# Interface edits in a nanobody designed against an IS4 family transposase

The target was an IS4 family transposase from Paraburkholderia.

Target sequence: MFWLTMISRCAPQAPAEAAFTPTEIELLERIVPDLPLTAQAPPLLRNLIKVARLGGYLGRASDAPPGNTVVWRGMRRLTDIQLGYELALNRSG

Starting nanobody, numbered sequentially along the chain: DVQLQESGGGLVQAGGSLRLSCAASGSTSSINFMGWWRQAPGKEREFVARIVGGELNGLADSVKGRFTISIDSAENTLALQMNRLKPEDTAVYYCFAIDGGLYWGQGTQVTVSS

Predicted structure:
Amino acid sequence: MFWLTMISRCAPQAPAEAAFTPTEIELLERIVPDLPLTAQAPPLLRNLIKVARLGGYLGRASDAPPGNTVVWRGMRRLTDIQLGYELALNRSG
Amino acid sequence: DVQLQESGGGLVQAGGSLRLSCAASGSTSSINFMGWWRQAPGKEREFVARIVGGELNGLADSVKGRFTISIDSAENTLALQMNRLKPEDTAVYYCFAIDGGLYWGQGTQVTVSS
Repeated sequence: MFWLTMISRCAPQAPAEAAFTPTEIELLERIVPDLPLTAQAPPLLRNLIKVARLGGYLGRASDAPPGNTVVWRGMRRLTDIQLGYELALNRSG
Repeated sequence: DVQLQESGGGLVQAGGSLRLSCAASGSTSSINFMGWWRQAPGKEREFVARIVGGELNGLADSVKGRFTISIDSAENTLALQMNRLKPEDTAVYYCFAIDGGLYWGQGTQVTVSS
């Protein structure tokens, strides 16, 4: 399976804010570095890939696109990270 | 391919409630990532709410505490419960789904009168 095929199905201009909150986007940028193959992907797809990688997707050129399980696992992990981030902000305030 | 059909829009007084529905069809895979956008006249589309796996939700700050998102994965039906509506919530509301691509419906009009 090819990421380019999946990219062509996604609206290339869709912003990350179409599916993610600003805090989620900020956390993904801080925690998950871009992969060379998808660094210039449209923002929504780029962030979907980061979520999948939190869920265990390796993102190698030969890998199939991420399935629903790794996306769900990544979103669960991101949700837990955001809770910790928000708790830390409250303590420092 | 995924087809999305929104329903439940209409005219409501400020402080009122509406429940939007989005039925998904056309795909054999279970849709796991769905949400809502809205577009007010003269403005860009804005994120409203998203849910993953029927349980992991995210909501825009402007609707937190007022809107609730849920999905019936057995019927591929997405719902948006909108409470304490304000005139600022007036927009066309679009359902979207992510399943190998980004899909959205034709939209449903919500108008909140003061």

All structures and effects on binding reported here were computed, not measured.

## CDR1 and CDR2 against the target helices

Design 1 carried V52F in CDR2 and was a poorer predicted binder than the starting sequence. V52 had packed against target W72 and M75, whereas the variant could not be placed reliably on the target. A phenyl ring may have been too large for the space that valine filled.

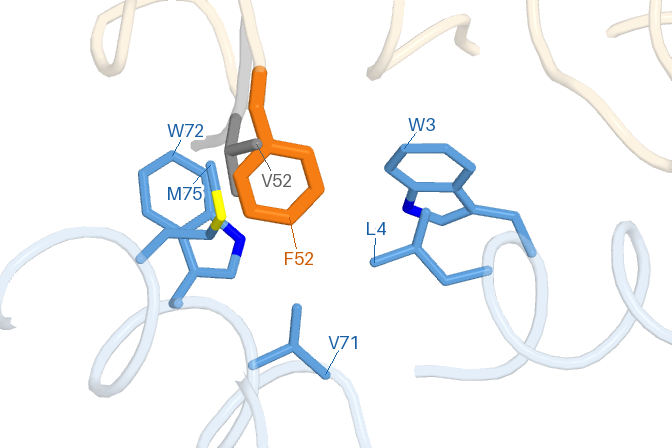
V52F is shown near target W3, L4, V71, W72 and M75, with the old side chain in gray, the new one in orange and target residues in blue. The close-ups each come from a single predicted structure, whose polar contacts are dashed; the text follows the consensus of the predictions, so the two can differ.

Design 2 combined N32K and F33I in CDR1 and was predicted to destabilize the complex. N32 had rested on target N68, and F33 on a hydrophobic patch formed by target A19, F20, L48 and V71. No dependable binding mode emerged, and the effects of the two edits could not be separated.

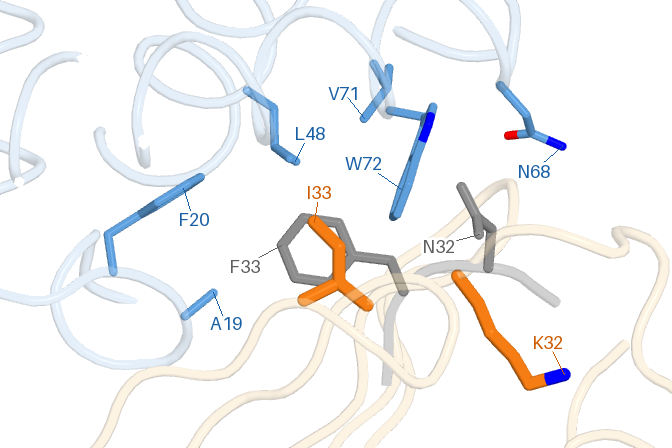
N32K and F33I are shown with target A19, F20, L48, N68, V71 and W72.

L56F in CDR2 and F96L in CDR3 made design 3 a poorer predicted binder. L56 had lain against target W72, M75 and R76, and F96 against target A18 and A19. Enlarging one side chain or shrinking the other could have spoiled the fit, but the modelled complex was too uncertain to tell.

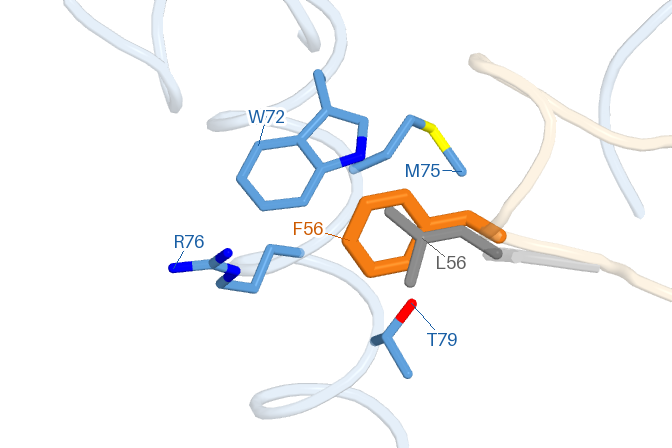
L56F is shown beside target W72, M75, R76 and T79.

The edits of design 4, N32K, E55D and G100L, were together predicted to destabilize the complex. Before editing, N32 had packed against target N68, E55 had lacked a steady partner, and G100 had only grazed target M6. The variant had no well-defined position on the target, so contacts did not explain the decline.

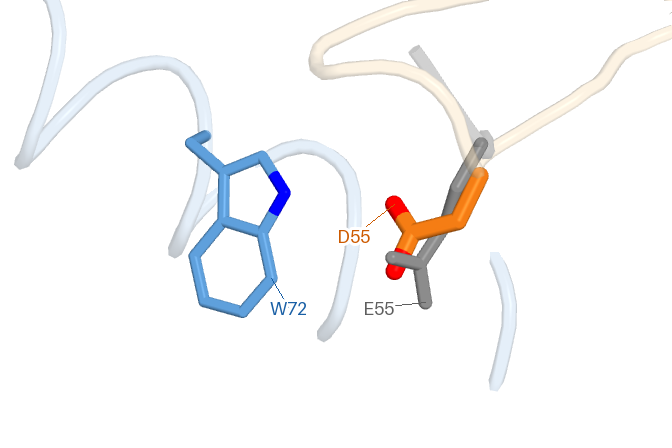
E55D is shown next to target W72.

Design 5, with R50Q and L102F, was a far poorer predicted binder. R50 had formed a salt bridge with target E24 and a hydrogen bond to the backbone of target A19, while L102 had packed against target A11 and L44. Neutral glutamine cannot form a salt bridge, which offered one plausible cause. The new contacts were unresolved, however, and the bulkier F102 may also have contributed.

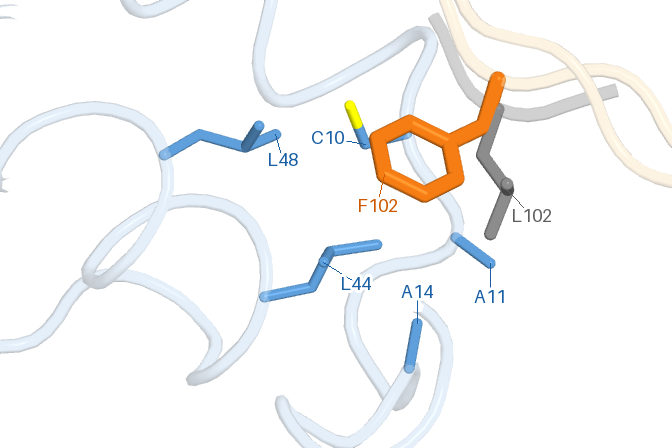
L102F is shown with target C10, A11, A14, L44 and L48, with the variant laid onto the earlier design's pose.

R50I and G58F, paired in design 6, were predicted to destabilize the complex greatly. Isoleucine removed the charge that had faced target E24, and phenylalanine added a ring where G58 had brushed target T21. This variant also lacked a reliable placement. Designs 5 and 6 together suggested a need for positive charge at binder position 50, although neither tested it alone.

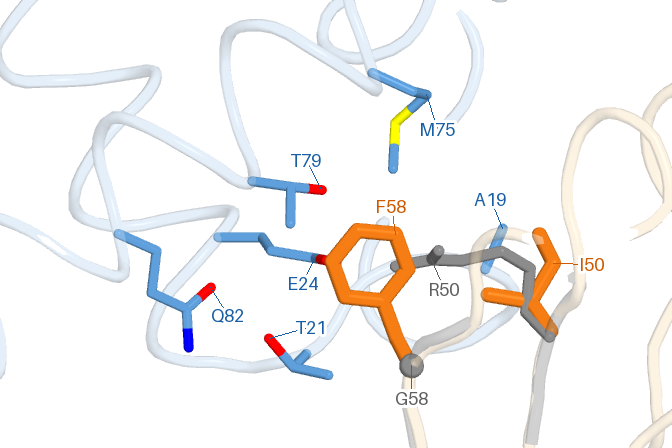
R50I and G58F are overlaid on the earlier design's pose near target A19, T21, E24, M75, T79 and Q82.

Design 7 carried N32K, G54D and E55D and was a far better predicted binder. D55 formed a salt bridge with target R76 that the longer glutamate had not made. K32 kept only a marginal contact with target N68, and D54, like the glycine before it, had no steady partner. Elsewhere, binder S29 settled against target N68, and binder I31 gained a backbone hydrogen bond to that residue and packing against target T69. Framework F47 lost its contact with target A18.

The salt bridge and the closer CDR1 fit plausibly helped, yet N32K and E55D had also been present in design 4, so they did not ensure a gain. All three edits were carried forward, and design 7 became the parent sequence.

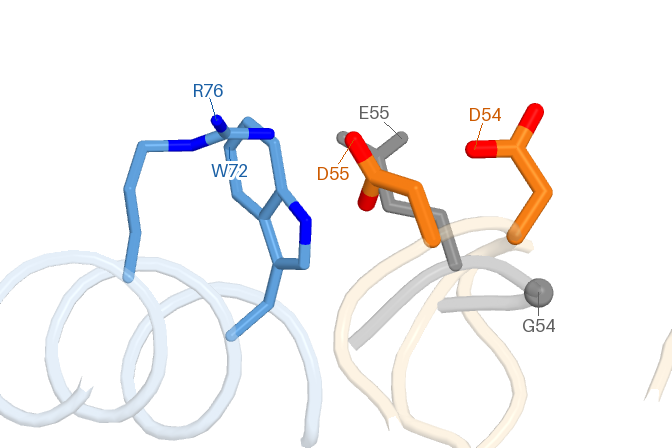
G54D and E55D are shown with target W72 and R76.

## CDR3 and its neighboring loops around target P65 to W72

Design 8 introduced I98V and was a far poorer predicted binder than the parent sequence. Valine retained both the packing against target L48 and the backbone hydrogen bond to target N68, although binder I31 lost contact with target T69. These modest changes did not readily explain so large a penalty for removing one methyl group.

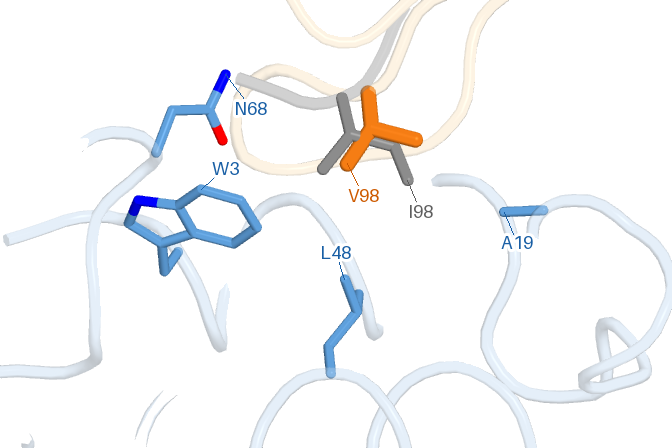
I98V is shown among target W3, A19, L48 and N68.

G100L alone, in design 9, left predicted binding essentially unchanged. Leucine reached target P65, where glycine had made no lasting contact, but the edit was not retained at this point. This sequence differed from design 4 only by G54D and fared much better in the predictions. D54 therefore mattered in this background, perhaps through loop shape or overall charge, given its lack of a steady partner in design 7.

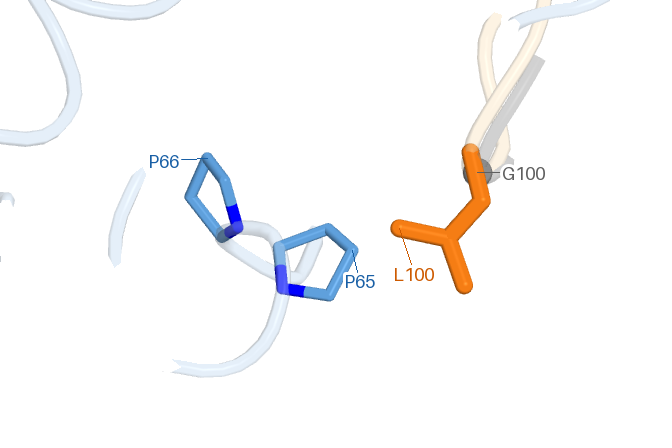
G100L is shown beside target P65 and P66.

In design 10, D99T was predicted to destabilize the complex strongly. D99 had only skimmed target N68, and threonine made similarly faint contacts with target W3 and N68. The losses appeared in CDR1, where S29 and I31 gave up the contacts with target N68 and T69 gained in design 7. D99 may thus have helped to position the neighboring loop.

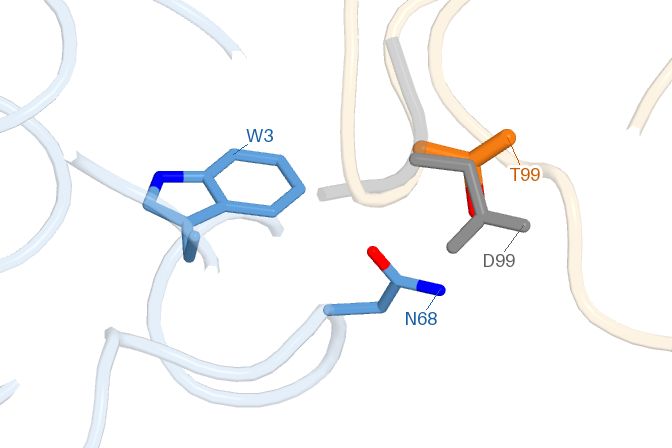
D99T is shown with target W3 and N68.

Design 11 paired I31V with L56S and was a much poorer predicted binder. I31 had made a backbone hydrogen bond to target N68 and packed against target T69 and W72, while L56 had covered target W72, M75 and R76. Both edits removed nonpolar surface next to the target tryptophan. That was a plausible cost, but the variant yielded no trustworthy structure in which to check it.

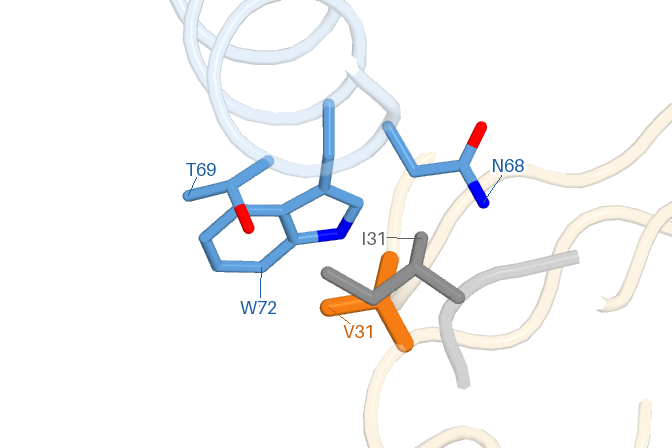
I31V is shown near target N68, T69 and W72.

F33I and G100L together made design 12 a better predicted binder. Of the patch that F33 had covered, the smaller I33 retained only target F20. L100, however, now lay against target W3, I7, L45, P65 and P66, a broad nonpolar surface well suited to leucine. Binder K32 gained packing against target G67 and a hydrogen bond to target N68, and binder S29 exchanged its packing on that asparagine for a backbone hydrogen bond. Binder I31 lost its packing against target T69 and W72.

Because G100L alone had been neutral, the gain depended on F33I, which may have let the loops shift and seat L100 more fully. F33I was never tested by itself. Both edits entered the parent sequence.

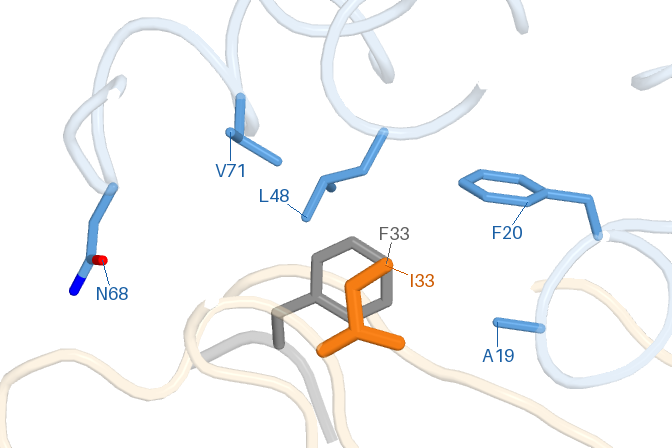
F33I is shown with target A19, F20, L48, N68 and V71.

Design 13 combined K32L, D55W and G101L and was predicted to destabilize the complex substantially. L32 kept the lysine's packing and added target L48, but lost the hydrogen bond to target N68. W55 lay against target W72 and R76, without the hydrogen bond to W72 that D55 made in this parent sequence. L101 reached target C10, where glycine had only brushed target I7, and binder L100 lost target L45. The added hydrophobic contacts apparently did not repay the lost polar ones, although no single edit could be blamed.

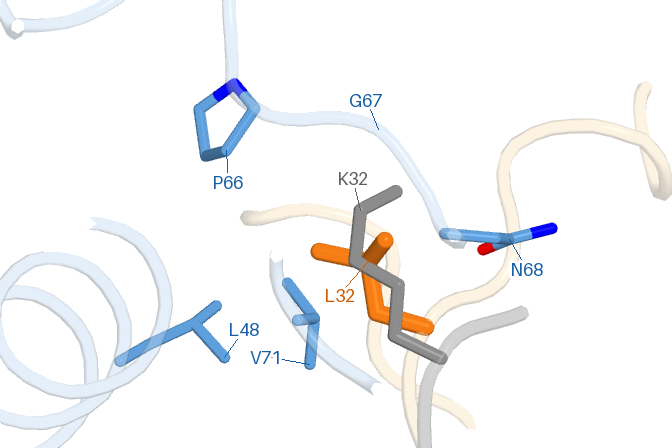
K32L is shown among target L48, P66, G67, N68 and V71.

## CDR2 and the surfaces flanking target A18 to E24

R50K, the sole edit in design 14, gave a poorer predicted binder. In the parent sequence, R50 had paired with target E24 and packed against target M75. Lysine kept the salt bridge and gained both packing and a backbone hydrogen bond at target A19, but no longer touched M75. Positive charge alone thus seemed insufficient, and the reach or flat guanidinium group of arginine may have mattered as well.

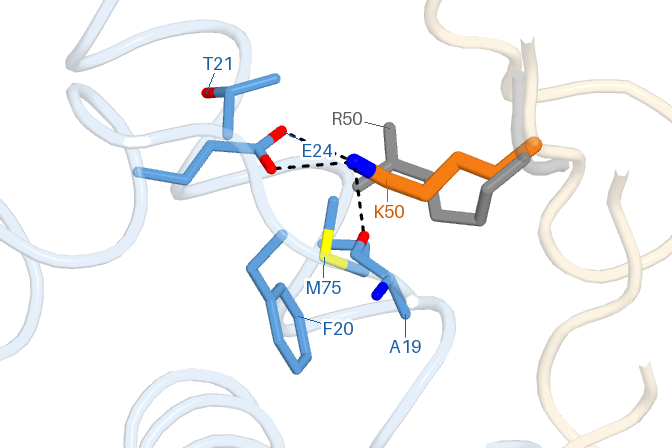
R50K is shown with target A19, F20, T21, E24 and M75.

A large destabilization was predicted for design 15, which carried D55F. Aspartate had both packed against and hydrogen-bonded to target W72, whereas the variant could not be positioned with confidence. As in design 13, the result was consistent with a preference for a small polar side chain over an aromatic ring at binder position 55.

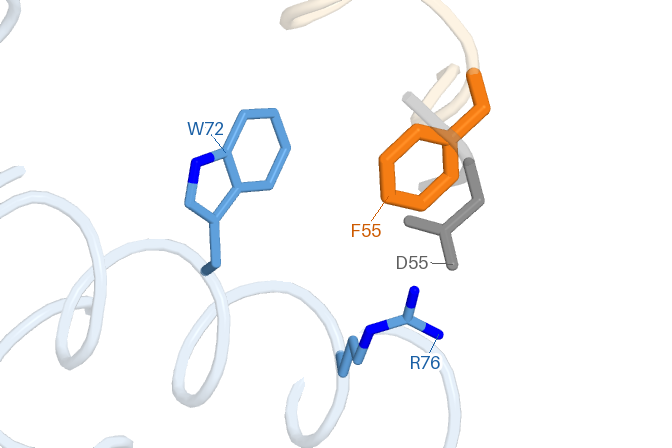
D55F is shown beside target W72 and R76.

G58L, in design 16, was predicted to stabilize the complex. Glycine had made no steady contact in the parent sequence, and leucine only grazed target T21. Elsewhere, binder L102 gained packing against target A18, and framework F47 lost target A19. The direct contact seemed too faint to explain the gain, which may have reflected a small shift of the whole nanobody. G58L was added to the parent sequence.

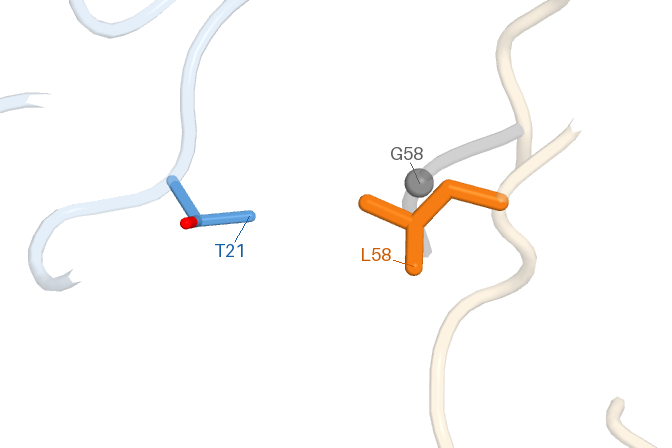
G58L is shown next to target T21.

Design 17 carried I33L and was a poorer predicted binder. I33 had by then been in contact with both target A19 and F20, but leucine reached only A19, and binder L102 lost target A18. Because the two side chains are isomers, the difference probably lay in their branching rather than their size.

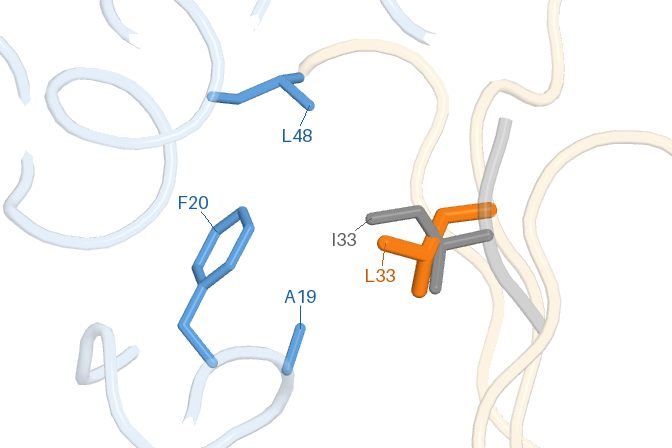
I33L is shown with target A19, F20 and L48.

S30D, L100D and L102K, combined in design 18, were predicted to destabilize the complex severely. S30 had made only a glancing contact with target N68. By contrast, L100 had covered target W3, I7, L45, P65 and P66, and L102 had rested on target A18 and L44. Burying charges against these nonpolar surfaces would probably be costly, although the edits were not separated and no reliable bound structure was obtained.

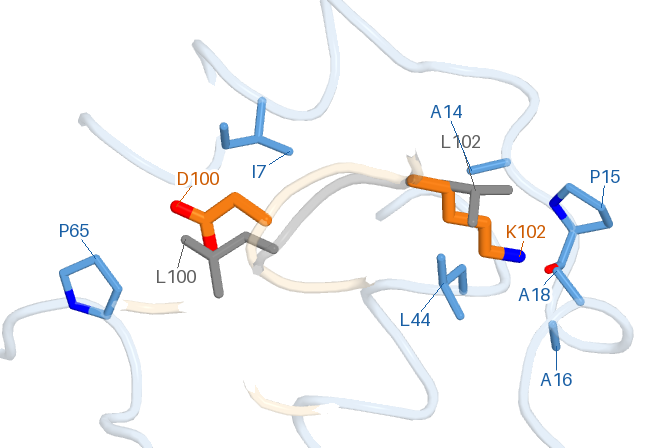
L100D and L102K are overlaid on the earlier design's pose near target I7, A14, P15, A16, A18, L44 and P65.

## The complete interface

Design 16 was the best overall and a far better predicted binder than the starting nanobody. It carried N32K, F33I, G54D, E55D, G58L and G100L, and its interface was modelled with confidence.

Final sequence: DVQLQESGGGLVQAGGSLRLSCAASGSTSSIKIMGWWRQAPGKEREFVARIVGDDLNLLADSVKGRFTISIDSAENTLALQMNRLKPEDTAVYYCFAIDLGLYWGQGTQVTVSS

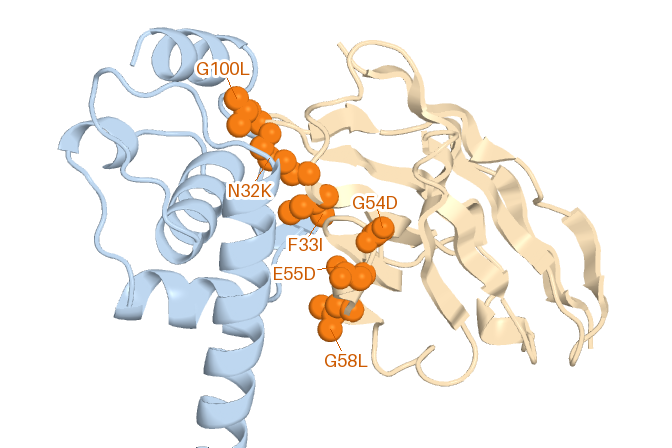
The final complex is shown with the target in pale blue, the binder in pale orange and the side chains that differ from the start as orange spheres.

The predictions favored a binder that combined specific polar contacts with closely fitted hydrophobic packing. Arginine was preferred at binder position 50, opposite target E24, and aspartate at position 55, beside target W72 and R76. CDR1 held target N68 through hydrogen bonds from K32 and the backbone of S29 and I31, while framework W37 bonded to the backbone of target A18.

For packing, the predictions favored binder V52 and L56 against target W72 and M75, and isoleucine at binder position 33 against target A19 and F20. That isoleucine was favored together with leucine at position 100, which covered the patch around target W3, I7 and P65. Binder F96, I98 and L102 supplied nonpolar side chains over target A18, A19 and L44. Binder D54, L58 and D99 were also preferred despite little direct contact, so a residue's value could not be judged from its contacts alone.

The predictions disfavored phenylalanine at binder positions 52 and 55, threonine at 99, and even the conservative edits R50K, I33L and I98V. With less certainty, because the edits came in combination, they also argued against a neutral residue at position 50, serine or phenylalanine at 56, and charged side chains at 100 and 102.